Side-chain requirements of a minibinder against an Abiotrophia protein

A methionine, flexible and nonpolar among largely charged neighbours, marks the mostly helical site considered here on putative DNA protection during starvation protein 2 from Abiotrophia. Its partner is a 70-residue minibinder. All structures and outcomes are computed, and no experiment supports these judgements of interface quality.

Target sequence: MSTVQRLNEITANLGVLYAKLHQHHFYVKGQDFYKLHELFETQYNEVHEQFDEVAERILMIGGKPVSTLGEFLALATIKEAPYTTEKSARQMVEETVADFELFRTQLEAAIRSDIDEVSQDLLIGMKAVYDKHLWTMKAYLG

Starting binder sequence: SESPEERERLRRYDRQAQRMLREGATVEEYEAFLARYRAEAEAAGGGASSEESIERHRKIVIRIIEFLAQ

Predicted complex (target, then binder):
Amino acid sequence: MSTVQRLNEITANLGVLYAKLHQHHFYVKGQDFYKLHELFETQYNEVHEQFDEVAERILMIGGKPVSTLGEFLALATIKEAPYTTEKSARQMVEETVADFELFRTQLEAAIRSDIDEVSQDLLIGMKAVYDKHLWTMKAYLG
Amino acid sequence: SESPEERERLRRYDRQAQRMLREGATVEEYEAFLARYRAEAEAAGGGASSEESIERHRKIVIRIIEFLAQ
Repeated sequence: MSTVQRLNEITANLGVLYAKLHQHHFYVKGQDFYKLHELFETQYNEVHEQFDEVAERILMIGGKPVSTLGEFLALATIKEAPYTTEKSARQMVEETVADFELFRTQLEAAIRSDIDEVSQDLLIGMKAVYDKHLWTMKAYLG
Repeated sequence: SESPEERERLRRYDRQAQRMLREGATVEEYEAFLARYRAEAEAAGGGASSEESIERHRKIVIRIIEFLAQ
């Protein structure tokens, strides 16, 4: 698998994560509303920055970043759905943990692959963000 | 504002930076190379967004060089 292909699969999952984190941000309620509403916003802002950085890296190595919602859905492994059934705040955090674990596994596989050192460093920095979120969200879940 | 020529300059810059990392270049050697690249890009009409990308890339390259020098 080429570096461009690996980075585009990561880009597509970032696109889906952005939408899902906004959905959690829109609909979260309950006693932890202020904390979780802010957490999901922090997370989708981080995802947005990562999306830009990965797409830029693709351009620098001579590739073409995926750039349409259709392309994101075609490559993404993280699943999304319309908000048709109410989710508790706890369910939203559990879903985010599952998504971040899937995404972290994808980052780890790319980091271990034969990609160039600059791409690898970018992904290592991204992985650290998800490691911290997973630790804190799992602590929240108890 | 990413013309084909600008993208090709960025690709050449990246390939050379990666080669310098593999060959054990120093920060001084990389900075000298980057200065030449920036002069070439400016002469060709490079934009501000191109410079932001280069500065993010520079931070990564310098971090790697310093790590490898330990």

In the starting model, the binder's helix 3 lays H57 against that methionine, target M60. On the same helix, S53 and R56 meet target E56, while I60, R63 and I64 cover target E117, V118 and D121. From helix 1, R11 rests on target I61, D14 pairs with target R57, and Q18 lies against target D116. Each candidate is built on, and compared with, the best design so far, called the current lead. Residues belong to the binder unless marked as the target's.

1. S53N changes a helix 3 serine that lies against target E56 and hydrogen-bonds to it. Against the starting design, the predicted advantage in binding goes to the candidate, which becomes the current lead. Asparagine keeps the packing but loses the hydrogen bond, so the contacts alone do not explain the gain.

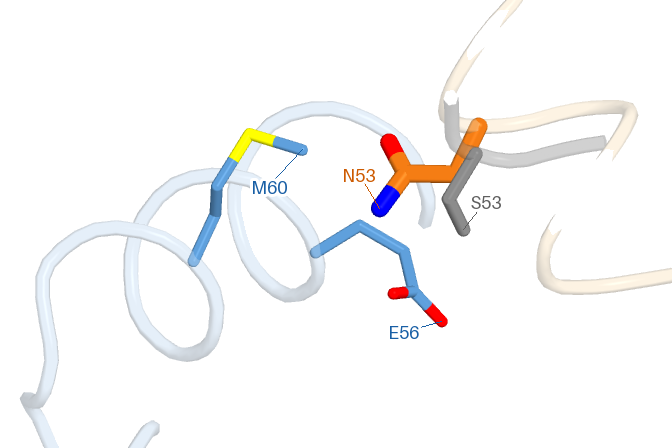
S53N beside target E56 and M60, with the old side chain in gray, the new one in orange and target residues in blue. These views use one predicted model apiece and draw its polar contacts as dashes; some don't hold up in repeat predictions, and the text doesn't count them.

2. R7T and I54F alter residues on helices 1 and 3 that only graze target L59 and M60, respectively. Here the pair sharply lowers predicted binding. The binder can no longer be placed reliably on the target. Threonine's weak helix preference or phenylalanine's bulk could be responsible, but their effects cannot be separated.

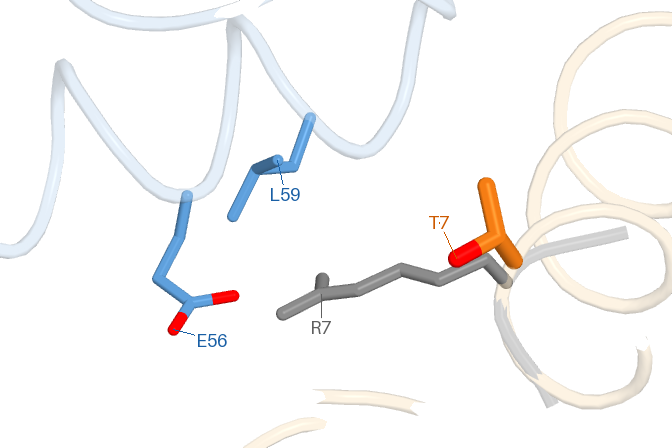
R7T overlaid on the earlier pose, near target E56 and L59.

3. L10W enlarges a helix 1 leucine at the edge of target M60, and I60K replaces the isoleucine resting on target V118 and D121. Once both are in the sequence, affinity is expected to be far lower. No dependable complex emerges. Burying lysine's charge against valine may be costly, although tryptophan could also crowd the interface.

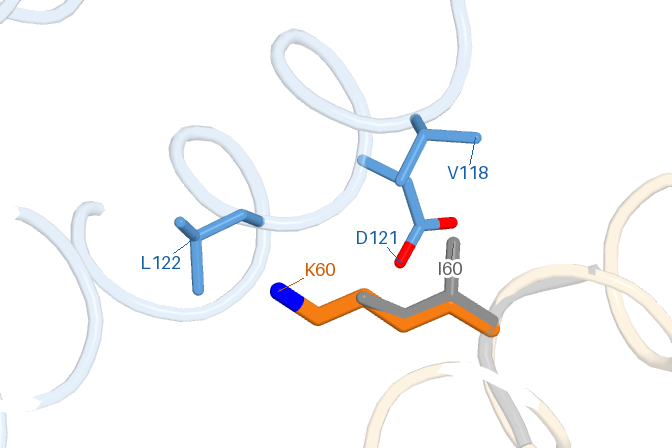
I60K superimposed on the earlier pose, with target V118, D121 and L122.

4. R7E reverses the charge of the helix 1 arginine that brushes target L59. According to the prediction, this makes the binder worse at holding the target. Glutamate finds no lasting partner, and D14 loses its packing against target M60. An added negative charge may be unwelcome near a site already rich in acidic residues.

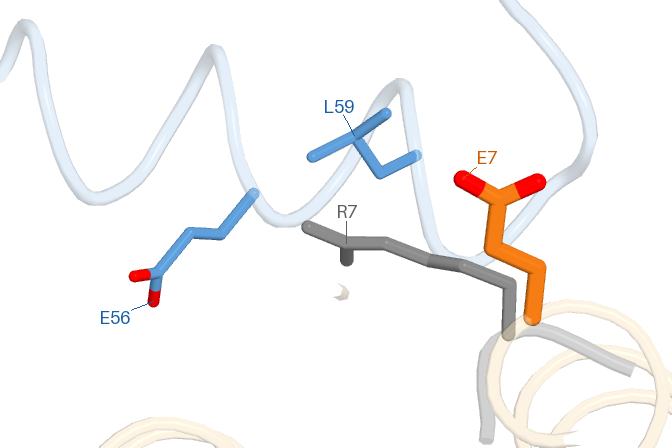
R7E with target E56 and L59.

5. I60L exchanges the helix 3 isoleucine on target V118 and D121 for its isomer. In predicted binding, the current lead has a large advantage. The candidate has no convincing bound arrangement. Because leucine preserves size and hydrophobicity while moving the branch point, the fit here probably depends on side-chain shape.

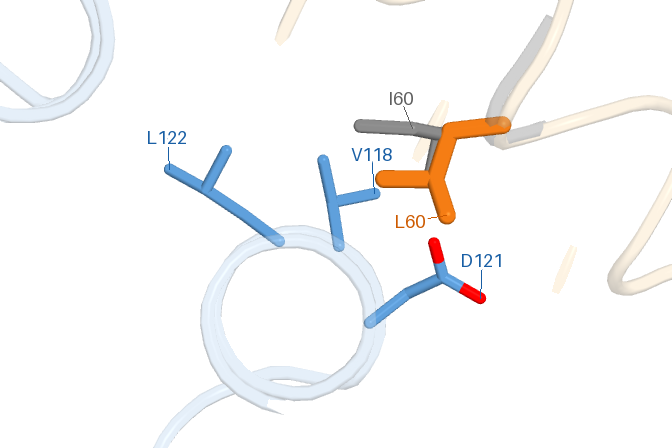
I60L laid over the earlier pose, beside target V118, D121 and L122.

6. L10P puts proline into helix 1, where leucine lightly touches target M60. Here the change lowers modelled binding. Proline makes no stable contact with the target, and the binder docks differently. Lacking a backbone amide hydrogen, proline may distort the helix that presents R11 and D14.

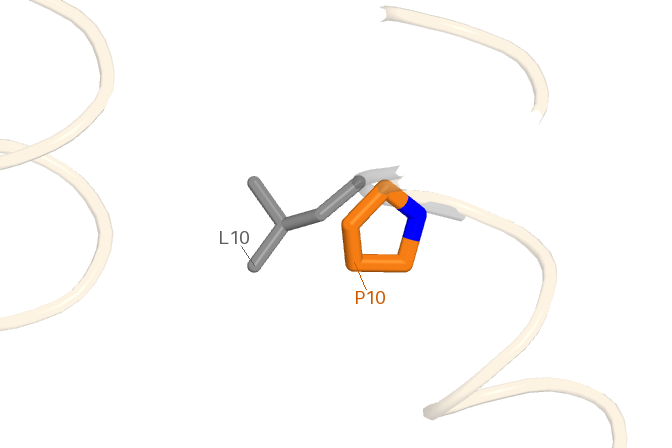
L10P with the old binder overlaid on the new pose and no target residue close enough to draw.

7. V61S substitutes a small polar residue for a helix 3 valine in marginal contact with target V118. With serine in the sequence, affinity is predicted to be much lower. The binder's placement becomes uncertain. So light a contact hardly explains the loss, and valine may instead support the binder's own packing next to I60.

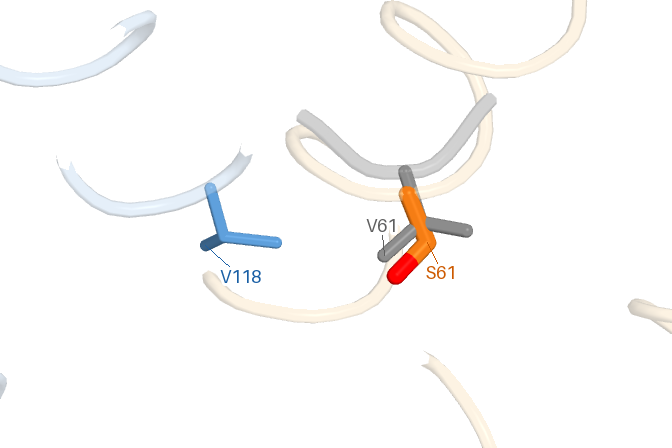
V61S superimposed on the earlier pose, near target V118.

8. E6D shortens a glutamate early in helix 1 that has no persistent contact with the target. The prediction makes this binder better at holding the target, and it becomes the current lead, carrying S53N and E6D. Aspartate also lacks a partner, but L10 now packs against target M60. The benefit may therefore be indirect, through a small adjustment of the helix.

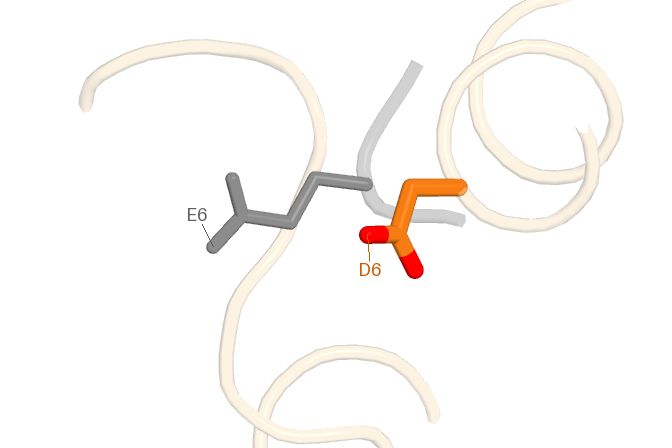
E6D, with no target residue near enough to be shown.

9. L10I moves the branch point of the leucine now seated on target M60. Compared for predicted binding, the candidate falls far behind the current lead. No trustworthy docking is obtained. Isoleucine branches next to the backbone and may suit both the helix and the approach to methionine less well than leucine.

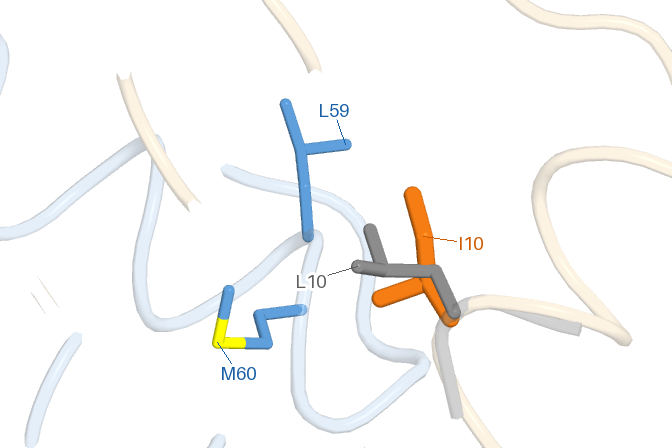
L10I overlaid on the earlier pose, with target L59 and M60.

10. D14V removes the helix 1 aspartate that forms a salt bridge with target R57 and touches target M60, while I60M replaces the isoleucine on target V118 and D121. Together they greatly lower computed binding. The model cannot settle on a complex. Either the lost charge pair or the altered shape at position 60 could account for this.

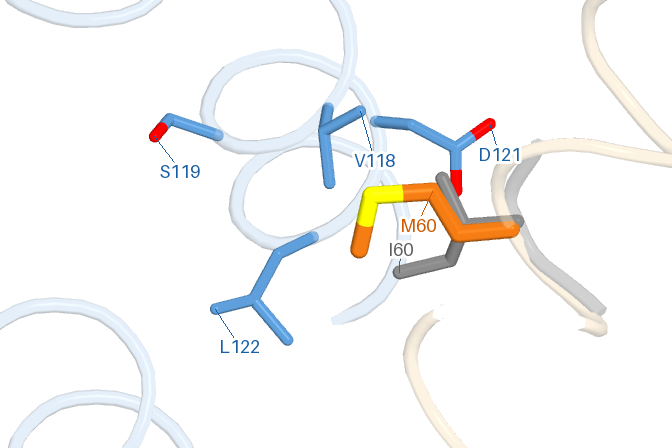
I60M laid over the earlier pose, among target V118, S119, D121 and L122.

11. R56F replaces a helix 3 arginine that lies along target E53 and forms salt bridges with target E53 and E56. Once phenylalanine is present, expected affinity is far lower. The bound position is no longer well defined. An uncharged ring cannot pair with these carboxylates, which probably explains the loss.

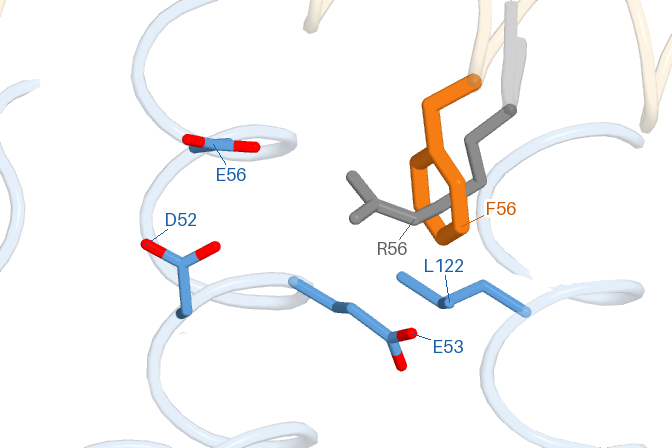
R56F superimposed on the earlier pose, with target D52, E53, E56 and L122.

12. L10E introduces a charge where leucine rests on target M60. According to the model, it leaves the binder worse at holding the target. Glutamate keeps no regular contact, and the binder adopts a different pose. Taken with the other changes at this position, the result suggests a need for both leucine's nonpolar surface and its shape.

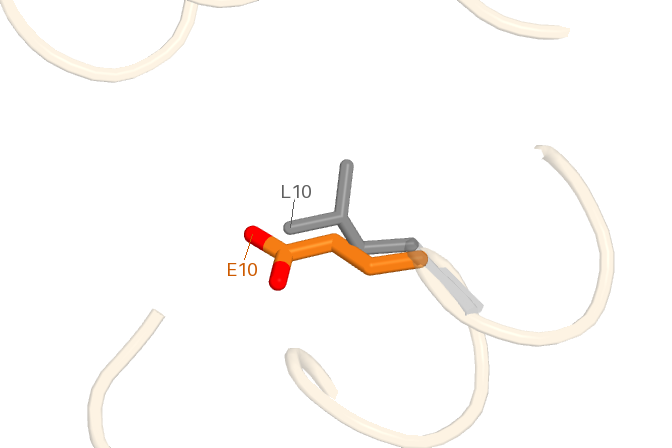
L10E with the old binder laid onto the new pose and no target residue within drawing range.

13. H57F and I64L change two helix 3 residues, the histidine on target M60 and the isoleucine on target E117 and V118. The predicted binding advantage lies with the current lead, by a wide margin. No reliable interface remains to inspect. The loss of histidine's polar ring atoms or of isoleucine's shape may matter, but neither change is tested alone.

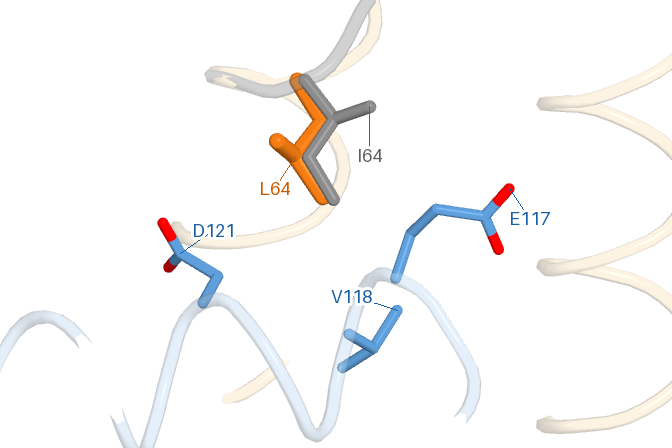
I64L with target E117, V118 and D121.

14. L21V shortens a helix 1 leucine that skims target E117 and V118, and I60L again alters the contact with target V118 and D121. Here the combination lowers predicted binding steeply. The docking is again uncertain. I60L causes a large loss by itself, so little can be inferred about L21V.

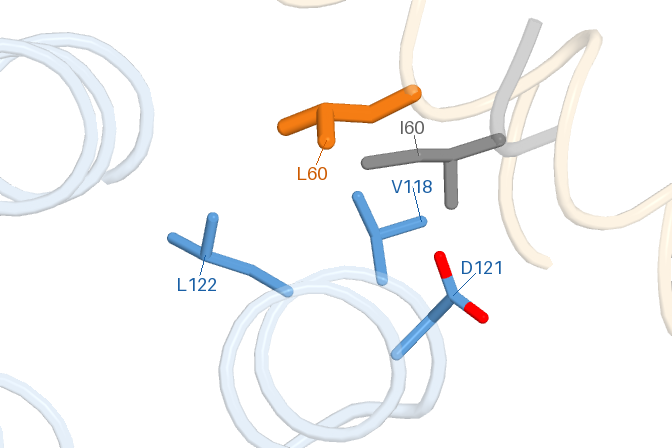
I60L with target V118, D121 and L122.

15. S50D places an acid at a loop serine that just reaches target E56. With this change in the sequence, affinity is predicted to be lower. Aspartate holds no contact with the target, and R11 comes away from target I61. Repulsion from target E56 may shift the binder enough to affect helix 1.

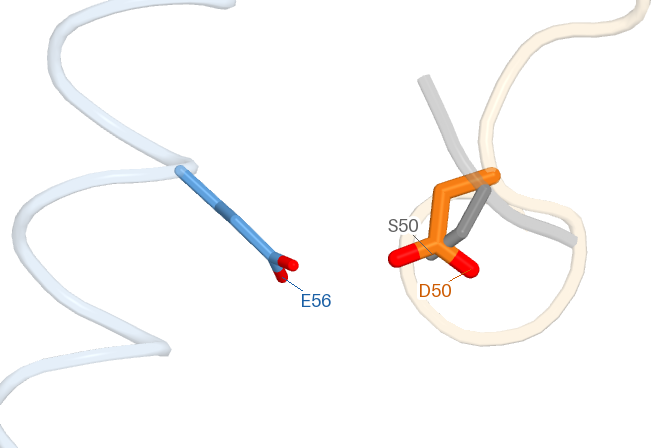
S50D near target E56.

16. L21W puts a large aromatic ring in place of the leucine bordering target E117 and V118. By the prediction, it makes the binder much worse at holding the target. The complex cannot be modelled with confidence. Although leucine's contact is light, the space around it may be too narrow for tryptophan.

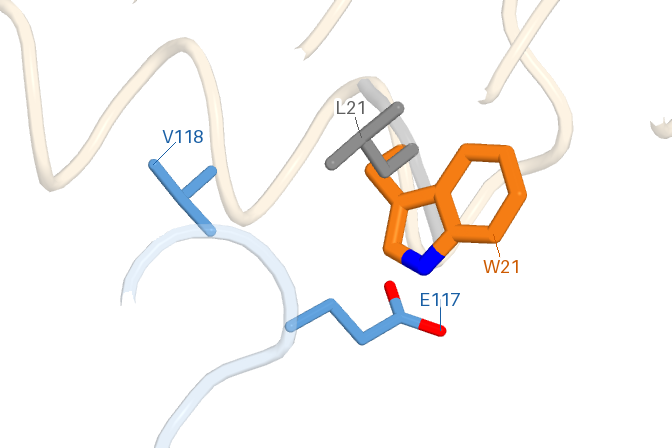
L21W overlaid on the earlier pose, beside target E117 and V118.

17. R63E reverses the charge of the helix 3 arginine that forms a salt bridge with target D121. Between candidate and current lead, computed binding strongly favors the lead. No credible binding mode is found. The likely cause is that an attractive pair becomes two repelling carboxylates, close to the contact made by I60.

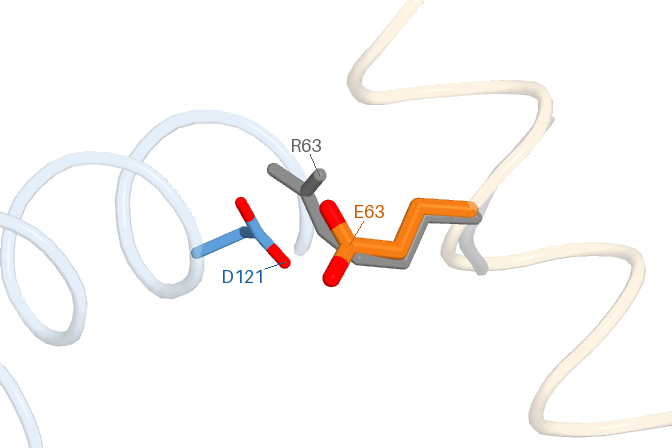
R63E laid over the earlier pose, with target D121.

18. R11V replaces the helix 1 arginine lying on target I61 and G62, and F67A trims a helix 3 phenylalanine with no sustained target contact. Here the two changes raise predicted binding, and both join the current lead. Valine retains the contact with target G62, alanine stays unengaged, and Y13 now packs against target M60. Smaller side chains may let helix 1 settle more favorably, though neither change can be credited individually.

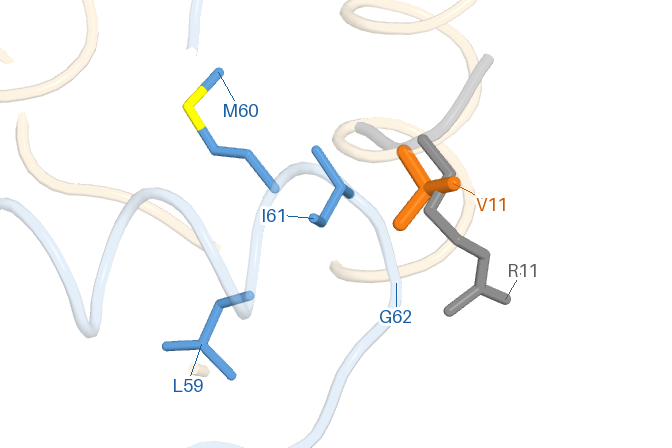
R11V with target L59, M60, I61 and G62.

19. L68K introduces a positive charge near the end of helix 3, where leucine makes only glancing contact with target E117. Once lysine is in the sequence, affinity is expected to be higher, and the change is kept. K68 forms a salt bridge with target E117, and L21 now rests against the same glutamate. A complementary charge probably suits this acidic edge better than a hydrocarbon does.

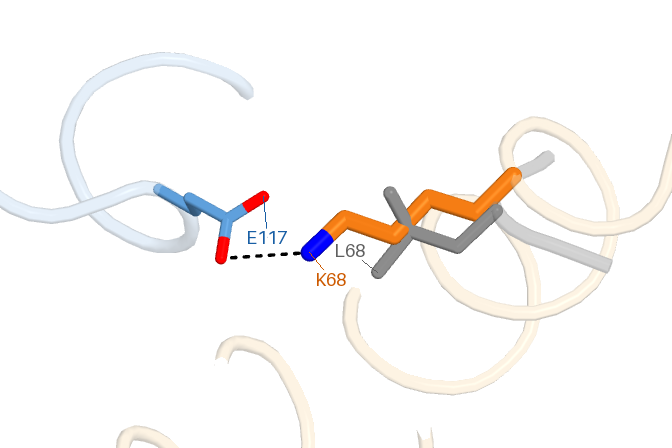
L68K beside target E117.

The best design of the series is candidate 19, which carries E6D, R11V, S53N, F67A and L68K. Its predicted binding is far better than that of the starting design, and its interface is modelled with confidence.

Final binder sequence: SESPEDRERLVRYDRQAQRMLREGATVEEYEAFLARYRAEAEAAGGGASSEENIERHRKIVIRIIEAKAQ

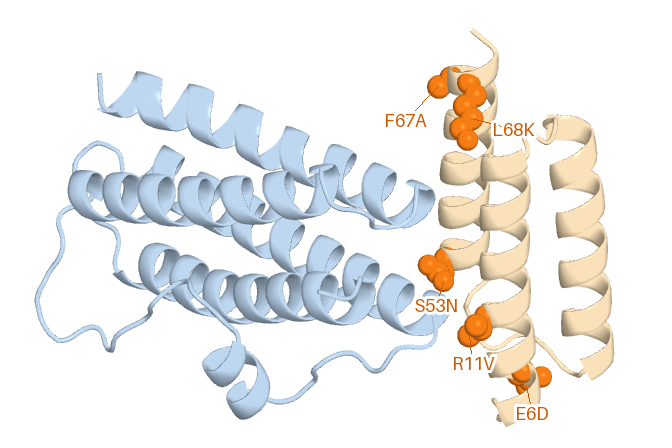
The whole final complex, with the target in pale blue, the binder in pale orange and side chains that differ from the start as orange spheres.

The predictions favor a binder that combines closely fitted packing with complementary charges. On helix 3, I60 and I64 cover target V118 and its acidic neighbours, and the evidence for isoleucine is clearest at position 60, where even leucine fares poorly. L10, Y13 and H57 gather around target M60, with leucine preferred over each single replacement at position 10. Positive side chains at 56, 63 and 68 pair with target E56, D121 and E117, respectively, while the acidic D14 answers target R57. Q18, L21 and N53 add packing, and R7 hydrogen-bonds to the backbone of target G63.

The same predictions argue against removing the positive charge at 56, reversing it at 63, or adding acids at 7, 10 or 50. They also disfavor proline at 10, tryptophan at 21 and serine at 61, so positions that only graze the target still appear to need side chains that suit the helix and the space around it.